Scientist: The target is a bacterial lipoyl-binding domain-containing protein: MAVDDNDELYQVMLKSTLYEVKVEDERTRRLAGLVGGSSPIVGEILIKAPMPGVIVSIPVQERQKVTKEDIVVVLESMKMQNEFKSPKDGIISSIRVAPGDKVDQHAIMVTIS

The starting minibinder is: SHIVVPPHGPNPDELLEQMLRQTAERALRRGGPRAVPAAIREFVRRARENGVDDAEAIVRRNQ

Co-folded model of the target and the binder:
Amino acid sequence: MAVDDNDELYQVMLKSTLYEVKVEDERTRRLAGLVGGSSPIVGEILIKAPMPGVIVSIPVQERQKVTKEDIVVVLESMKMQNEFKSPKDGIISSIRVAPGDKVDQHAIMVTIS
Amino acid sequence: SHIVVPPHGPNPDELLEQMLRQTAERALRRGGPRAVPAAIREFVRRARENGVDDAEAIVRRNQ
Repeated sequence: MAVDDNDELYQVMLKSTLYEVKVEDERTRRLAGLVGGSSPIVGEILIKAPMPGVIVSIPVQERQKVTKEDIVVVLESMKMQNEFKSPKDGIISSIRVAPGDKVDQHAIMVTIS
Repeated sequence: SHIVVPPHGPNPDELLEQMLRQTAERALRRGGPRAVPAAIREFVRRARENGVDDAEAIVRRNQ
């Protein structure tokens, strides 16, 4: 009789930041528009491991040009492979890990400038 | 259907957000919307085990 709503909202607290996970049809998503950059990312970006894991692959090379959302490192953590993506266009300035390496939380894996 | 995980805070943990999104997306693909809450709880539990002390799953359905 009663059915669950298709617009389910789930809340997750991670490191004092509230995230809302919403399941929705892509067609209902509005145009994001030009909201203005919050803070431009200037200088070198450090891709740090958010928790311990093992490096699976690094599908980029030093000095490689990347665009936002390009996968730069794959980490196995919590028995799942997680693809970490560049947050901006830039150039890979250093790669500090290799496939098979164990990394601790906050270890710098890749840097992007 | 897809998962939307809008950012709310400043950014030191964008990578943790990416992991959460990927976890929810895998759950949605494998078991539909009903699988998402359990996957989120599991993600949070494992995140705590791995040093994310302020991790908590608060599951509310949109009423």

Colleague: All the structures and shifts in binding here come from computation, not measurement.

Scientist: Does the R46Y change make this binder weaker?

Colleague: Not weaker, just about equivalent in the prediction. It swaps a positive charge in the binder's second helix for an aromatic ring, but neither version has a reliable placement on the target. The starting design stays as the reference.

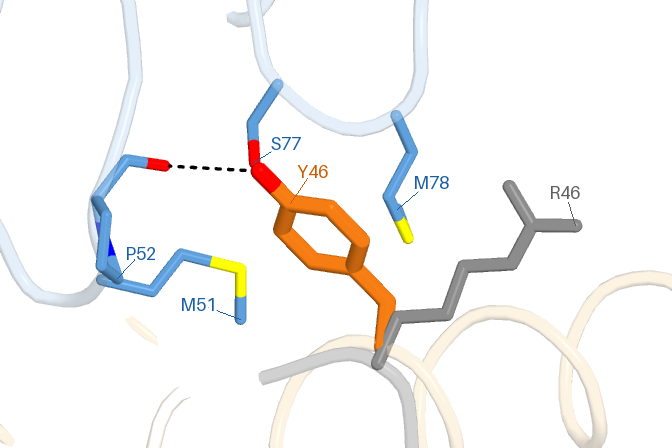
R46Y near target M51, S77 and M78, with the old binder laid onto the new pose, the old side chain gray, the new one orange and target residues blue. Only one of the repeated predictions is pictured each time, with dashes for its possible hydrogen bonds; only those that persist from model to model count as bonds in the text.

Scientist: What do V4Q and M19I do to affinity?

Colleague: They reduce predicted affinity and are dropped. The binder's first strand gains a polar side chain and its first helix a branched one, but the pose is too uncertain to say which matters.

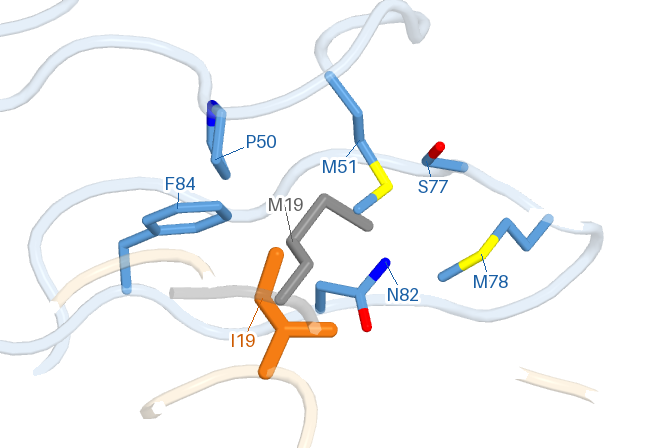
M19I with target P50, M51, N82 and F84.

Scientist: Is the design with Q22K and R60N worse at binding than the reference?

Colleague: Yes, it is predicted to be worse, so neither is kept. The binder's first helix gains a positive charge and a loop loses one, with no trustworthy contacts to explain the result.

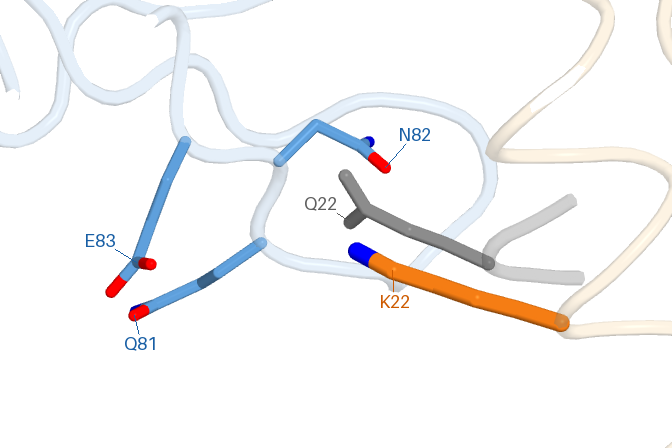
Q22K with target Q81, N82 and E83.

Scientist: I wonder whether I40L and A55S weaken the binder.

Colleague: Its modelled strength is about the same, and the reference stands. These modest changes, in the binder's second helix and a loop, leave its placement unresolved.

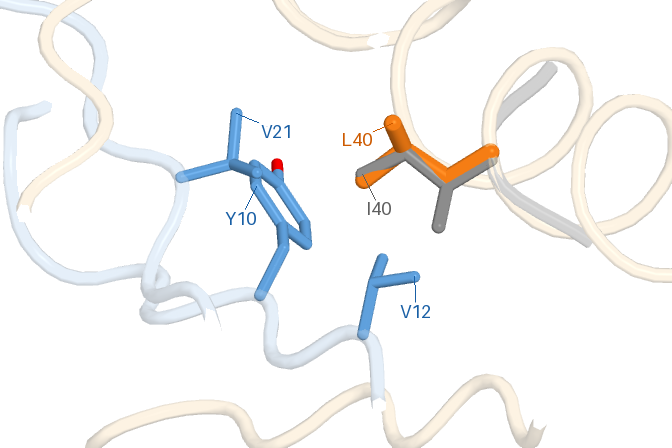
I40L with target Y10, V12 and V21.

Scientist: How do P6N, L16M and D54Q affect affinity?

Colleague: They leave computed affinity roughly alone and are not kept. They alter the binder's first strand, first helix and a loop, yet no dependable pose emerges.

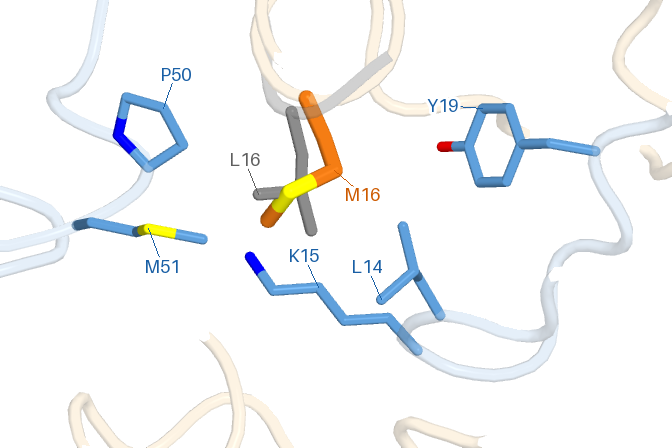
L16M with target L14, K15, Y19 and P50.

Scientist: Does a design with L16M, Q22V and N62S bind worse than the reference?

Colleague: Yes, worse in the prediction, so it is set aside. Both designs that replace binder Q22 fare worse, but each has other changes and an uncertain pose, so that is only a hint.

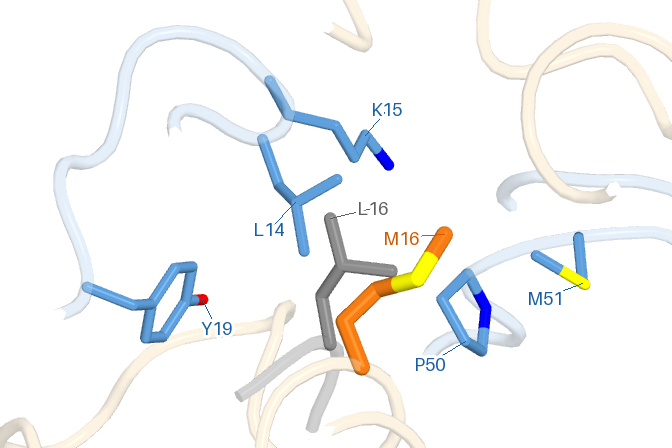
L16M with target L14, Y19, P50 and M51.

Scientist: Would I58A make it a weaker binder?

Colleague: It is expected to be about equivalent, and the reference is unchanged. Trimming this side chain in the binder's second strand reveals little while the docking remains in doubt.

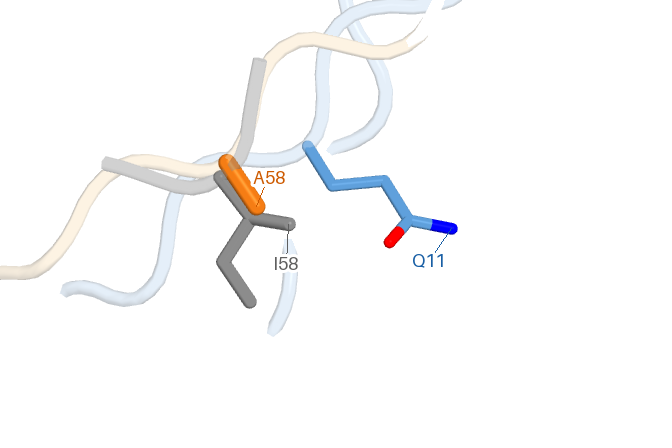
I58A with target Q11.

Scientist: What does P6I do to affinity?

Colleague: It raises predicted affinity and becomes the reference. There is now a credible pose, in which I6, on the binder's first strand, makes a backbone hydrogen bond with target E20. Proline lacks the amide hydrogen used in strand pairing, so removing it plausibly helps. That cannot be the whole story, since the design containing P6N gains nothing. Isoleucine's preference for strands may also count.

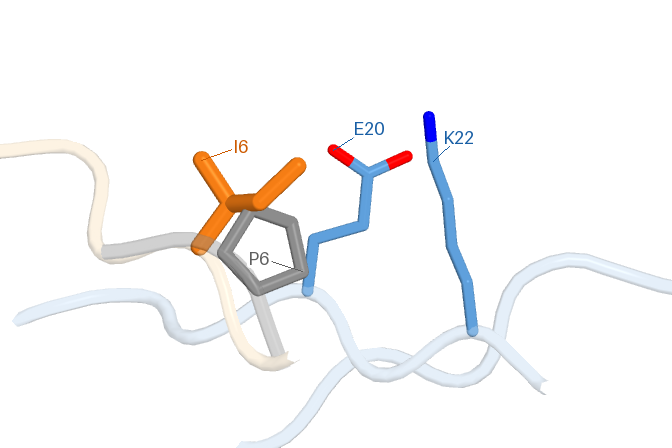
P6I with target E20 and K22.

Scientist: Is the design with L15Y, L16V and R61M worse than the reference?

Colleague: Yes, it is predicted to bind far worse, and is discarded. In the reference's first helix, L15 nestles against target I47, K48, P50 and F84, and L16 against target L14, K15 and P50. Binder R61, in a loop, meets target V3 and E8. With the changes, the pose becomes unreliable. Tyrosine may be too bulky for that largely hydrophobic patch, and valine suits helices less than leucine does, but the effects cannot be separated.

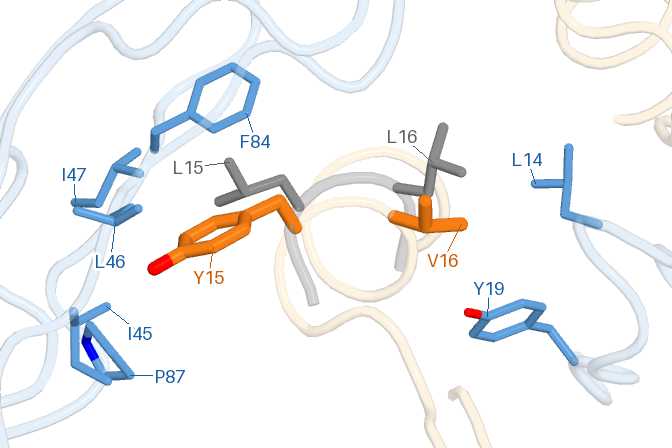
L15Y and L16V with target L14, Y19, I47 and F84.

Scientist: Do I3V, I6T and I40L weaken the binder?

Colleague: No, it is computed to be about equivalent, so the reference stays. Binder T6 keeps the backbone bond to target E20, and threonine, like isoleucine, is branched and suits strands. Binder I3 rests on target V23, whereas V3 only grazes target V21 and K22. Binder L40 adds target V12 to the contacts I40 makes with target Y10 and V21. Elsewhere, binder V36 gains target Y10 and binder R61 loses target E8. The small gains and losses may cancel.

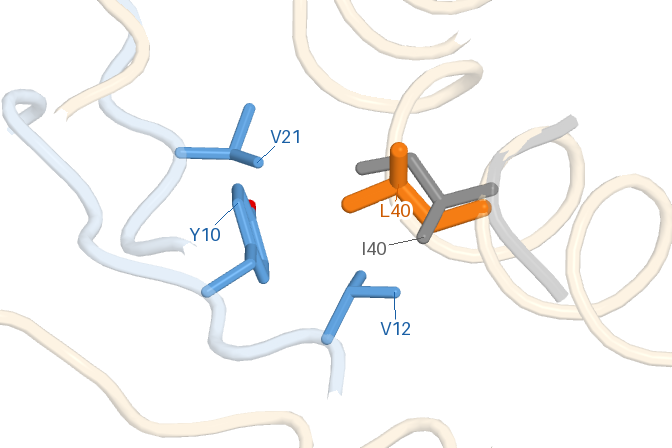
I40L with target Y10, V12 and V21.

Scientist: What happens to affinity with R46Y and V59N?

Colleague: Predicted affinity rises sharply, and this becomes the reference. Binder R46 lies against target M78. Y46 covers target M51, S77 and M78, and hydrogen bonds to S77 and the backbone of M78. Binder F43 and A47 also come to rest on target M51. In a binder loop, V59 leans on target Y10, while N59 just brushes target L9 and Y10.

A ring between methionines, with a hydroxyl for polar partners, makes tyrosine the likelier contributor, though V59N comes with it. R46Y alone makes little difference to the starting design, so it may need the pose that arrives with P6I.

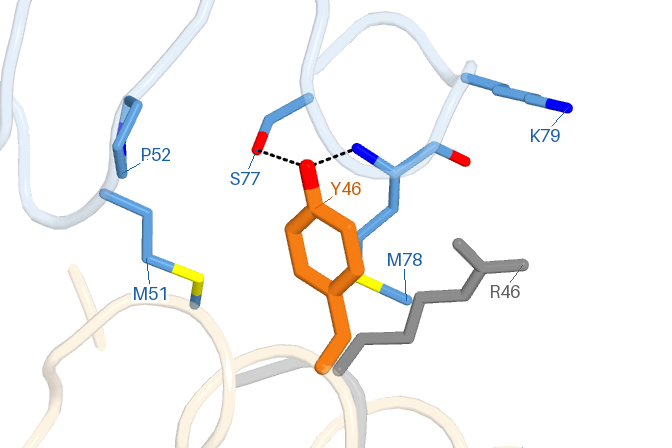
R46Y with target M51, P52, S77 and M78.

Scientist: Does the design with M19Y and E56L bind worse than the reference?

Colleague: Yes, far worse by prediction, and both changes are dropped. Binder M19 fits among target P50, M51, N82 and F84, and E56, in the binder's second strand, pairs its backbone with target M13. The new design has no convincing placement. A rigid ring may not fit where flexible methionine does, although E56L could share the blame.

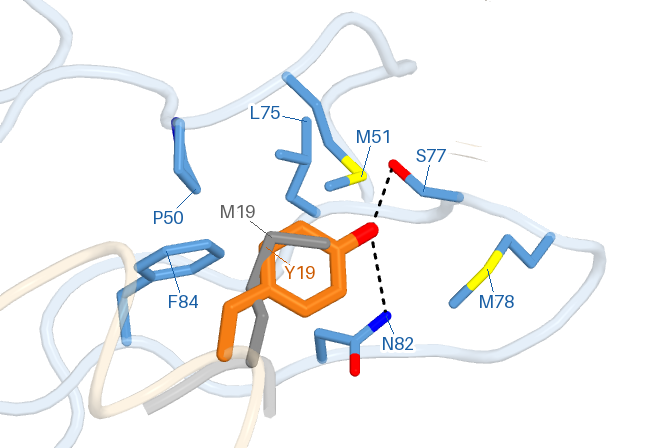
M19Y with target P50, M51, N82 and F84.

Scientist: I wonder whether P33A, I40V and E56R make it weaker.

Colleague: Not weaker; it is predicted to be stronger, and all three enter the reference. In the binder's second helix, A33 settles against target V23, which P33 only skims. The smaller V40 keeps target Y10 but gives up target V21. Binder R56 retains the backbone bond to target M13 and adds packing against it, perhaps through arginine's long hydrocarbon stem. Meanwhile binder V5, L16 and L20 lose target V21, L14 and V12, respectively, so the contacts only partly explain the gain.

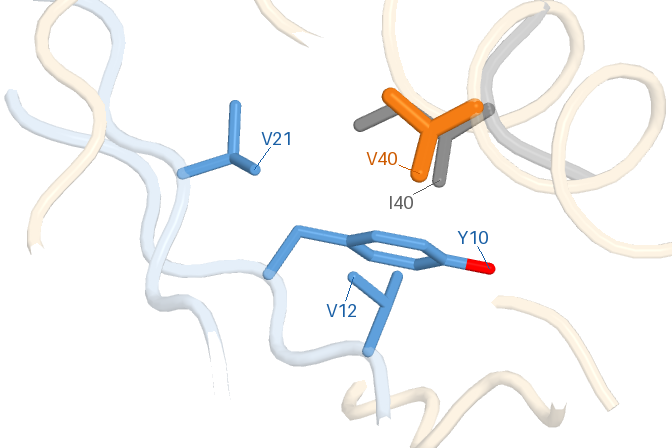
I40V with target Y10, V12 and V21.

Scientist: What do I3A and R56H do to affinity?

Colleague: They greatly reduce modelled affinity and are not kept. Binder H56 holds the same contacts with target M13 as R56, but the binder's first strand shifts. I3 lightly touches target V21, K22 and V23, whereas A3 pairs its backbone with target E24 and lies against target E26. Binder S1 now bonds to target E26, while binder H2 and V4 lose their backbone bonds to target E24 and K22. Isoleucine may help hold the strand in register, though no design tests I3A alone.

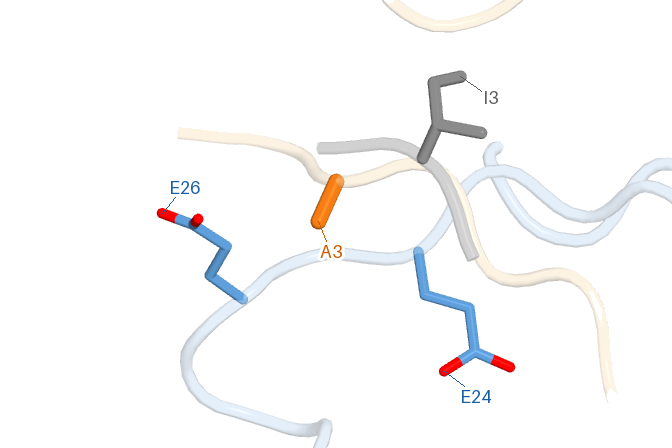
I3A with target E24 and E26, the old binder laid onto the new pose.

Scientist: Is the V44K design worse at binding than the reference?

Colleague: Yes, it is expected to be far worse, so valine stays. Both side chains, in the binder's second helix, contact target V12, but lysine brings length and charge to a hydrophobic spot, which probably disturbs the fit. Binder D53 loses its backbone bond to target K15, binder G51 its bond to target Q105, and binder A33 its contact with target V23. New packing by binder I6, L20 and V40 apparently does not compensate.

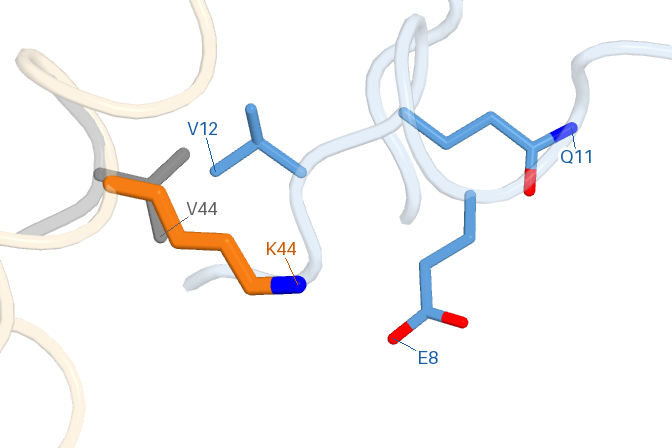
V44K with target E8, Q11 and V12.

Scientist: Would L16I, F43H and R60H make a weaker binder?

Colleague: Yes, a much weaker one in the prediction, and they are dropped. Binder I16 adds target L14 and Y19 to the contacts L16 makes with target K15 and P50. But binder F43 sits against target L14, M51 and M78, and the smaller, more polar H43 loses L14. Binder R60 touches target L9 and hydrogen bonds to its backbone, while H60 makes no lasting contact. Binder A47 also loses target M51, and the neighboring loop rearranges its contacts. Either histidine could be costly, but none of the changes is isolated.

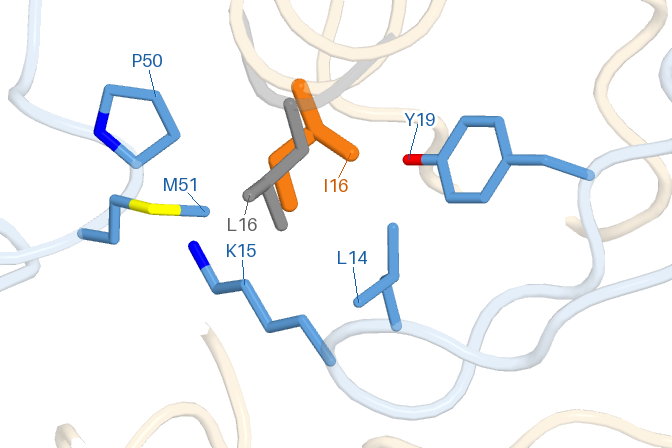
L16I with target L14, K15, Y19 and P50.

Scientist: Which design is best overall?

Colleague: The one carrying P6I, P33A, I40V, R46Y, E56R and V59N. It is predicted to bind far better than the start, with a confident interface.

Its sequence is: SHIVVIPHGPNPDELLEQMLRQTAERALRRGGARAVPAAVREFVRYARENGVDDARAINRRNQ

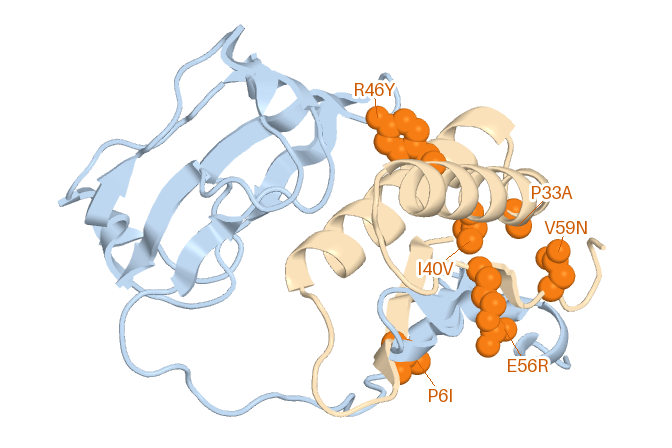
The whole final complex, with the target pale blue, the binder pale orange and side chains that differ from the start as orange spheres.

Scientist: So what does this target want from a binder?

Colleague: The predictions favor backbone pairing along two stretches, with hydrophobic packing from the helices. Binder H2, V4, I6 and H8 pair with target E24, K22, E20 and L18, while binder D53, R56 and I58 pair with target K15, M13 and Q11. The first strand appears to suit branched side chains, isoleucine or threonine at 6 and isoleucine or valine at 3.

On the binder's helices, they favor leucine at 15 and flexible methionine at 19 against target P50 and F84. Phenylalanine at 43 and tyrosine at 46 suit target M51 and M78, and valine at 44 suits target V12. Binder position 40, beside target Y10, appears to accept several aliphatic side chains.

The clearest things to avoid in the binder are proline at 6 and lysine at 44. Tyrosine at 15 or 19, alanine at 3 and histidine at 43 or 60 are also suspect, though each appears only alongside other changes. The predictions favor keeping the strands in register and the hydrophobic patches covered by nonpolar side chains that fit.